Mutations in a minibinder against ClpS

The target is the ATP-dependent Clp protease adapter protein ClpS from Thermosynechococcus vestitus.

Target sequence: MPSVVPQERQQVTRKHYPNYKVIVLNDDFNTFQHVAACLMKYIPNMTSDRAWELTNQVHYEGQAIVWVGPQEQAELYHEQLLRAGLTMAPLEPE

Starting minibinder sequence: MSLEKIANMLEELLKIAEGLEGKVDEDFYQIMRRSIKHIAELARNADEDDEKAKKEIRKKVRDLAGYIKERAKIEPEVGEALKKIEEVVKVADS

Structure prediction before any mutation:
């Protein structure tokens, strides 16, 4: 079983840690101001320019990817935005 | 509504809002400023007979007014901006 363990660790490292997309969906309830404010509050390194661009994308294109990264952090940001009242797609691997 | 009048009034509001830099919450300041610029641009660029654009602009003006109104409850410096956006709402509703 030695080839399984080293190959499994190598394959797990390369395959078992995908990034996840945090996706906000358009809805009829949230204002541009609320969406942008939530992005700035909860997504790390979110500038007002980027938040406004993403907010427009959500409204005019129906959705936007607001963060991509490791699963644990994606789950945190997804939950925070959901609790803030935003409409969220299920987490998706990249 | 007159889209030209709306745009002109929002440009006046933008000057009022820019005077609040450093005097109010920074996230509120940035979101307010971008919201004003966004709606003014929509109003400048839409044809006066575009009823779908007018409906969108009316909604966005009302949403911005609510955003400013809530902040004015806790930061008195916002009061002049509140009065001005309320005038814009009246024109948007006419």
């Amino acid at each position: 079983m030695p080839s399984v363990v080293p190959q499994e660790r190598q394959q797990v490292t390369r395959k078992h840690y995908p990034n996840y997309k945090v996706i906000v969906l358009n809805d009829d309830f949230n204002t541009f101001q609320h969406v942008a404010a939530c992005l700035m509050k909860y997504i790390p390194n979110m500038t007002s320019d980027r938040a406004w661009e993403l907010t427009n994308q959500v409204h005019y294109e129906g959705q936007a990817i607001v963060w991509v990264g490791p699963q644990e952090q994606a789950e945190l940001y997804h939950e925070q935005l959901l609790r803030a009242g935003l409409t969220m797609a299920p987490l998706e691997p990249e | 509504m007159s889209l030209e009048k709306i745009a002109n009034m929002l440009e006046e509001l933008l000057k009022i809002a820019e005077g609040l830099e450093g005097k109010v919450d920074e996230d509120f300041y940035q979101i307010m400023r971008r919201s004003i610029k966004h709606i003014a641009e929509l109003a400048r660029n839409a044809d006066e007979d575009d009823e779908k654009a007018k409906k969108e602009i009316r909604k966005k003006v009302r949403d911005l007014a609510g955003y400013i109104k809530e902040r004015a409850k806790i930061e008195p410096e916002v009061g002049e901006a509140l009065k001005k956006i309320e005038e814009v709402v009246k024109v948007a509703d006419s």

All structures and binding outcomes here are computed predictions, not measurements.

The first mutant carries L64->V in the binder, which the model says likely diminishes binding relative to the start. On helix 3, leucine and valine both only graze target Q33, so the contacts do not explain the loss. The starting design remains the best so far.

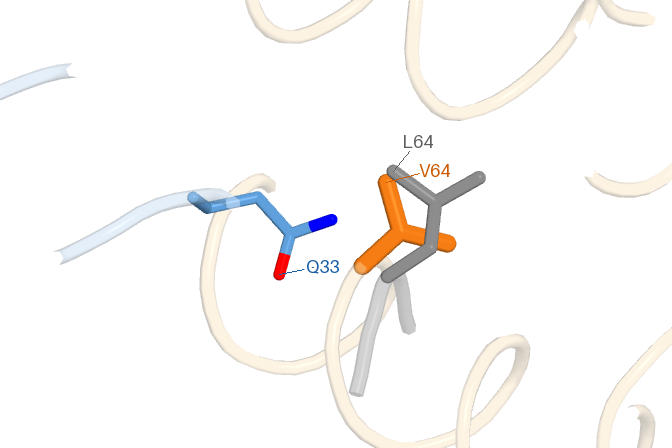
L64->V beside target Q33, with the old side chain gray, the new one orange and target residues blue. These views use one predicted model apiece and draw its polar contacts as dashes; a bond that most other predictions lack is treated as absent in the text.

I31->F leaves the binder's predicted hold far looser. The isoleucine, on helix 2, nestles among target Q33, A36, A37 and M40, whereas the mutant cannot be placed reliably on ClpS. A rigid aromatic ring may be too large for this patch.

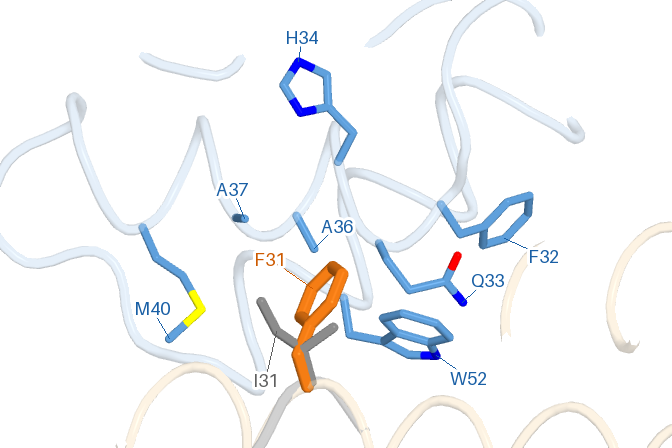
I31->F laid onto the starting pose, near target Q33, A36, A37 and M40.

For the Y67->N mutant, computed binding strength shrinks sharply. The tyrosine on helix 3 lies against target Q33, and with asparagine the model finds no convincing bound arrangement. A short amide probably cannot replace the ring's broad surface.

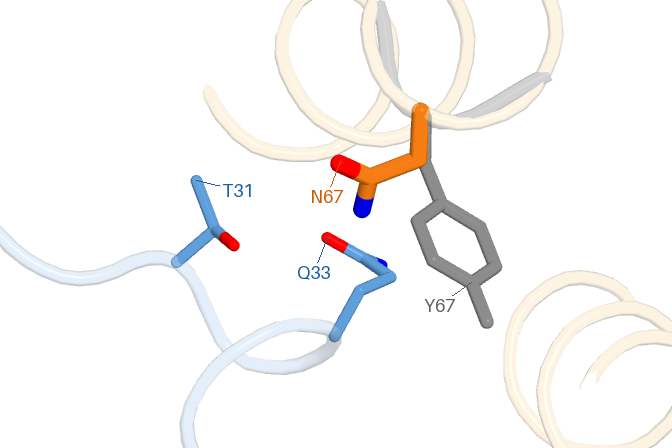
Y67->N laid onto the starting pose, near target T31 and Q33.

The predicted verdict on Y67->Q is much worse binding than the start. Glutamine reaches farther than asparagine, yet the docking is again uncertain, suggesting that extra length does not make up for the ring against target Q33.

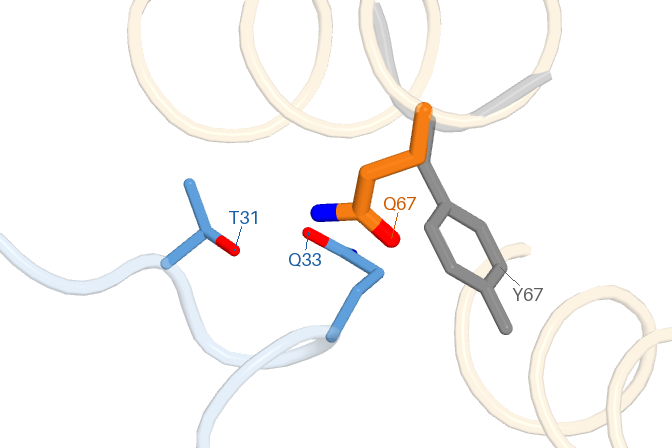
Y67->Q laid onto the starting pose, near target T31 and Q33.

The next change is I31->F + S35->N + L42->Y, all on helix 2, and the modelled hold is far looser. In the start, binder I31 sits in its largely nonpolar patch, S35 hydrogen-bonds to target Q33, and L42 brushes target Y60. The mutant has no dependable placement. I31->F was damaging alone, so little can be concluded about the other two.

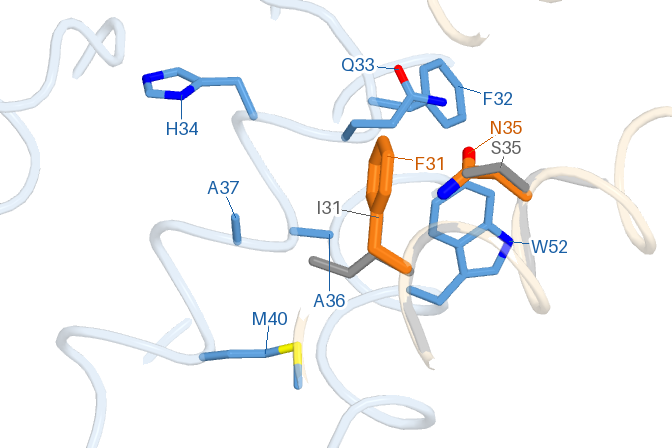
I31->F and S35->N laid onto the starting pose, near target Q33, A36, M40 and W52.

According to the model, D63->M likely diminishes binding greatly. The aspartate on helix 3 rests against target T31, a loop residue, and with methionine no clear complex emerges. A long nonpolar chain may be a poor partner for this small polar site.

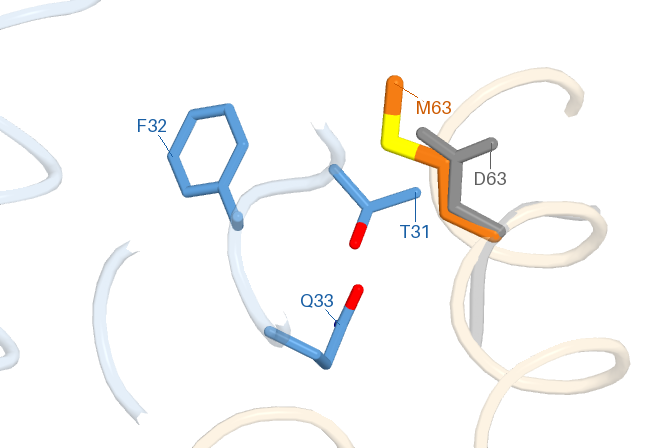
D63->M with target T31, F32 and Q33.

L42->F + E56->T + Y67->F leaves the expected hold about as it was, so the start is retained. Binder position 42 loses its faint touch on target Y60, and position 56 loses its hydrogen bond to the same residue. Binder F67 still lies against target Q33. This suggests that the ring matters more than the hydroxyl, although the three effects could offset one another.

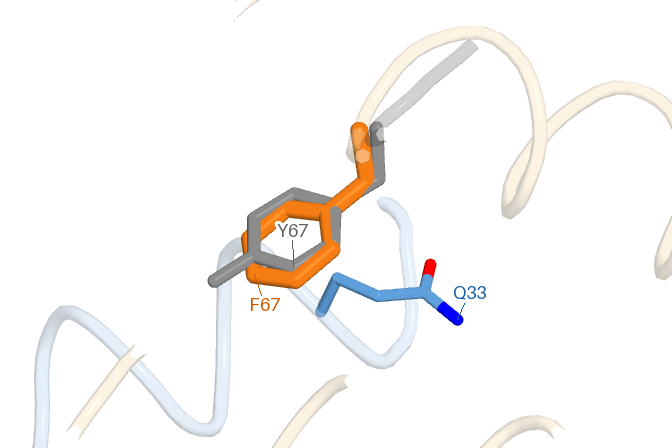
Y67->F with target Q33.

With R34->M + S35->K + H38->V, predicted binding strength falls steeply. On helix 2, the original R34 hydrogen-bonds to target S48 and forms a salt bridge with target D49. Binder S35 bonds to target Q33, and binder R34 and H38 both lean on target W52. The mutant cannot be docked with confidence, and the blame cannot be assigned to one mutation.

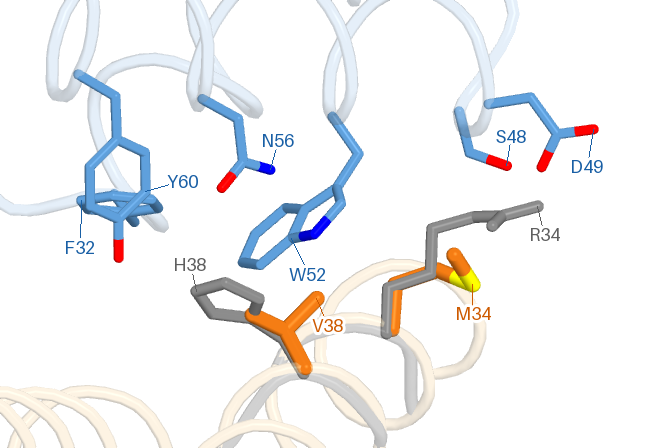
R34->M and H38->V laid onto the starting pose, near target S48, D49 and W52.

For I31->H, the computed verdict is much worse binding. The isoleucine's fit against target Q33, A36, A37 and M40 gives way to an uncertain placement. Both a polar and a nonpolar ring fare badly here, so the patch seems to prefer an aliphatic shape.

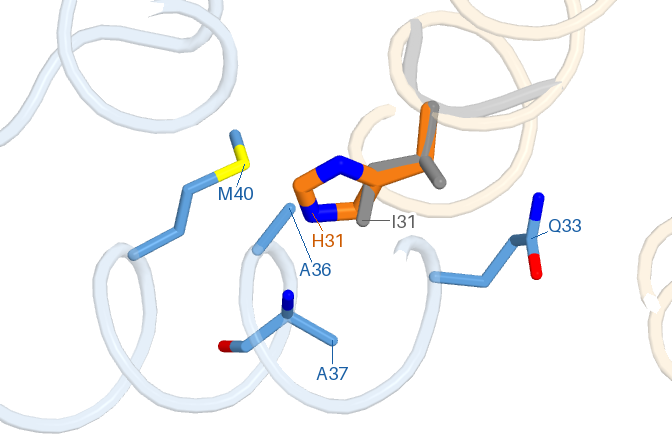
I31->H laid onto the starting pose, near target Q33, A36, A37 and M40.

The change D27->M makes the predicted hold tighter. The aspartate on helix 2 meets only target M40, while methionine also reaches target A37. A flexible hydrophobic chain plausibly suits these nonpolar neighbours better than a charge that favors water. This mutant becomes the best design so far.

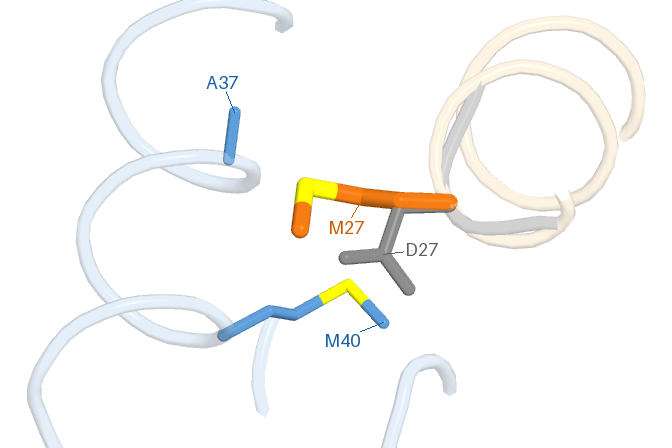
D27->M with target A37 and M40.

Added to that design, D63->H likely weakens binding a great deal, the model says. Histidine touches target T31 as aspartate does, and binder Q30 even gains a hydrogen bond to target S48. The contacts leave the drop unexplained, and binder D63 stays.

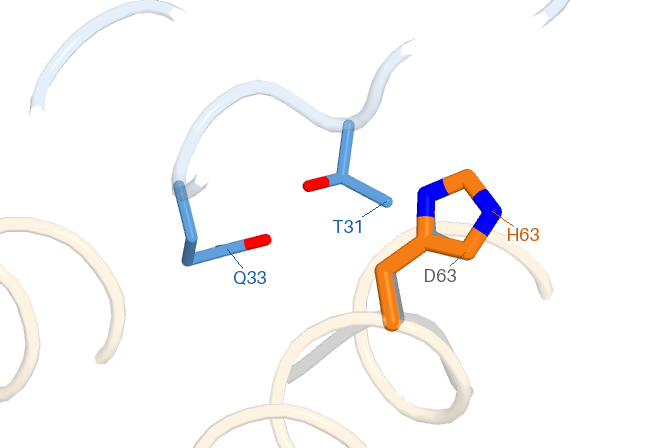
D63->H with target T31 and Q33.

R34->M leaves the modelled hold far tighter than in the best design so far. Methionine gives up the salt bridge to target D49 and the hydrogen bond to target S48, but still lies against target S48 and W52. Covering the tryptophan with an uncharged chain may be worth more than those polar links. The mutation is carried forward. It also appears in the rejected R34->M + S35->K + H38->V, which shows how a combination can hide a useful change.

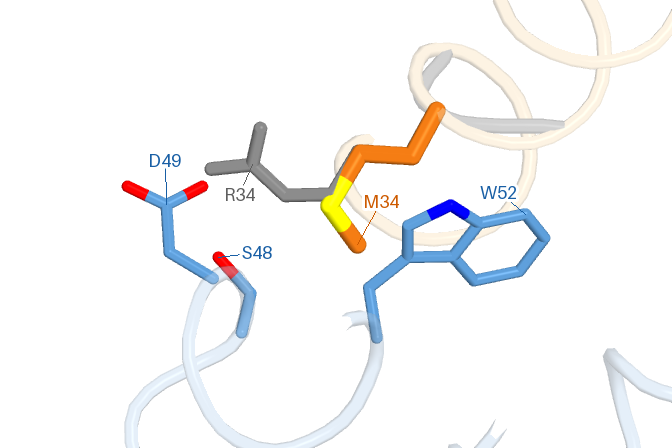
R34->M with target S48, D49 and W52.

For the D63->N mutant, expected binding strength shrinks, and the mutation is dropped. Asparagine is close to aspartate in size and keeps the contact with target T31, but has no charge. Since methionine and histidine also lose, the carboxylate itself may matter, though no salt bridge to the target is seen.

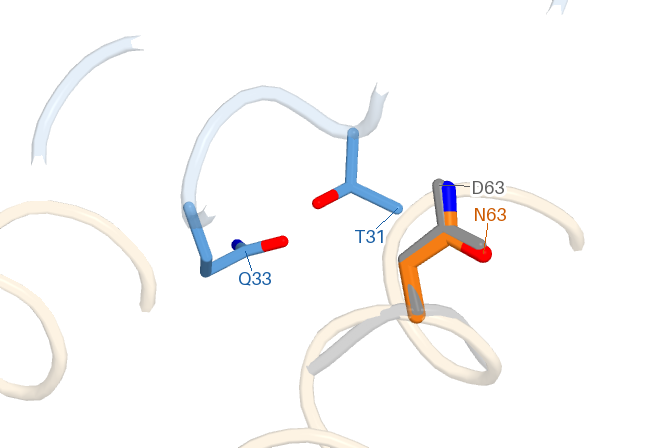
D63->N with target T31 and Q33.

The verdict on M34->G + S35->N + H38->M is far worse predicted binding. Glycine, with no side chain, hardly reaches target S48 and W52, and binder D63 loses touch with target T31. Binder N35 keeps the hydrogen bond to target Q33 and adds contact with target W52. Binder H38, which in the best design so far meets target F32, W52 and Y60, trades Y60 for target N56 on becoming methionine. Binder Q30 gains a backbone hydrogen bond to target S48. Glycine may cost both packing and helix stability, but it is not tested alone. None of the three is kept.

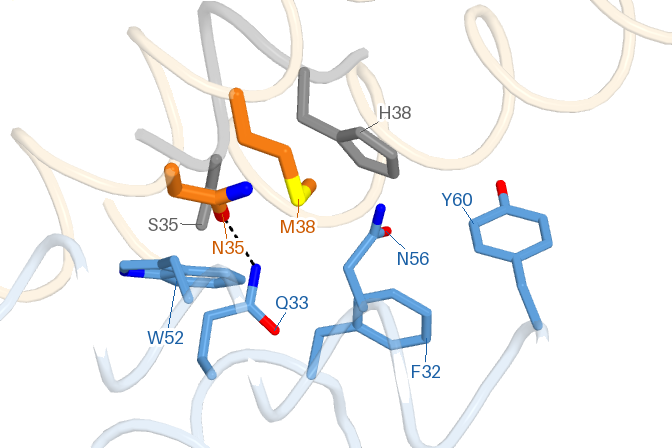
H38->M and S35->N with target F32, Q33, W52, N56 and Y60.

The change M34->L + H38->S + K60->F gives a tighter computed hold. Leucine preserves the contacts with target S48 and W52. Serine lets go of target F32 and Y60 but stays against target W52 and hydrogen-bonds to it. On helix 3, lysine meets only target F32, whereas phenylalanine sits against both target F32 and H59.

Nearby, binder R33 gains a salt bridge with target D49, binder S35 settles against target W52, and binder E56 switches its hydrogen bond from target Y60 to H59. A ring among aromatic neighbours and a small polar group beside the tryptophan are both plausible gains, but the credit belongs to the set. All three enter the best design so far.

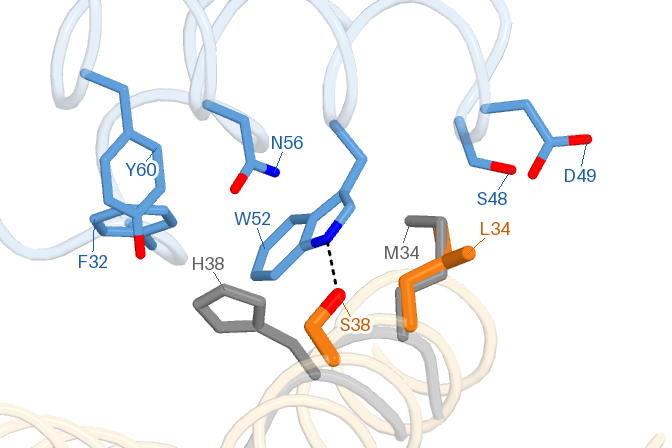
M34->L and H38->S with target F32, S48, D49, W52 and Y60.

From what the model says, N8->K + L34->H + D47->S likely has little effect on binding. Binder positions 8, on helix 1, and 47, in a loop, make no lasting target contact before or after. Histidine keeps leucine's contacts and hydrogen-bonds to target S48 and D49. Binder Q30 also gains a bond to target S48, while binder R33 loses its salt bridge to target D49. These gains and losses may cancel, and the mutations are not adopted.

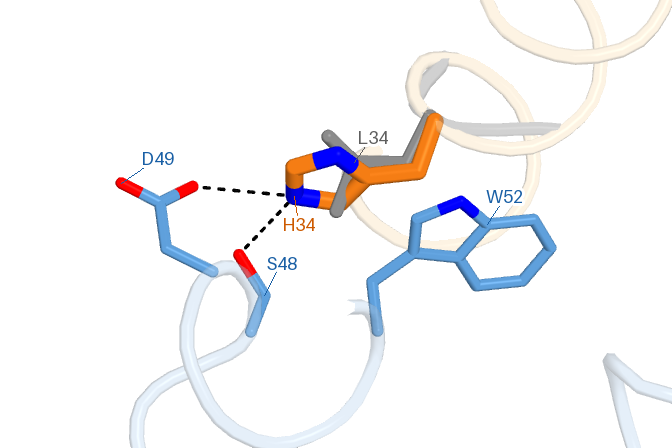
L34->H with target S48, D49 and W52.

The best design overall carries D27->M + R34->L + H38->S + K60->F and is predicted to bind far better than the start, with a confidently modelled interface.

Final sequence: MSLEKIANMLEELLKIAEGLEGKVDEMFYQIMRLSIKSIAELARNADEDDEKAKKEIRKFVRDLAGYIKERAKIEPEVGEALKKIEEVVKVADS

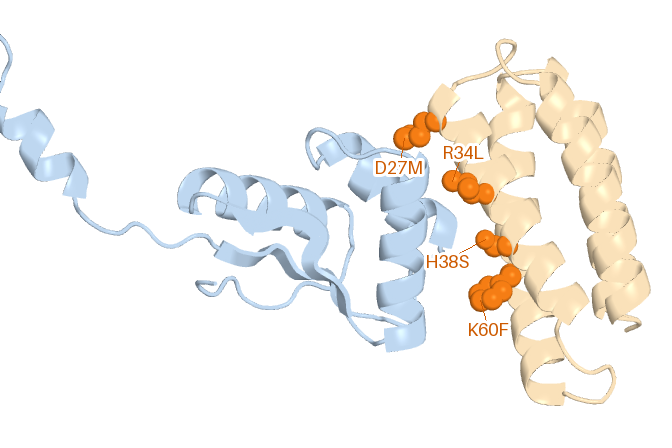
The final complex, with the target pale blue, the binder pale orange and side chains that differ from the start as orange spheres.

The predictions favor a binder that meets ClpS with helices 2 and 3. On helix 2, they favor methionine at 27 and isoleucine at 31 over the patch around target A37 and M40. At binder position 34, methionine or leucine against target S48 and W52 is preferred to arginine, and histidine appears tolerated. The best design also has serines at 35 and 38 hydrogen-bonding to target Q33 and W52, with binder Q30 against target S48 and binder R33 paired with target D49, though none of these is tested alone.

On helix 3, the predictions favor aspartate at 63 beside target T31, leucine over valine at 64, and an aromatic ring at 67 against target Q33. Phenylalanine at 60, against target F32 and H59, is supported as part of a combination. The changes to avoid in the binder are rings at 31, amides at 67, replacement of D63 and possibly glycine at 34. Overall, the predictions seem to reward well-fitted nonpolar contact more reliably than additional hydrogen bonds or salt bridges.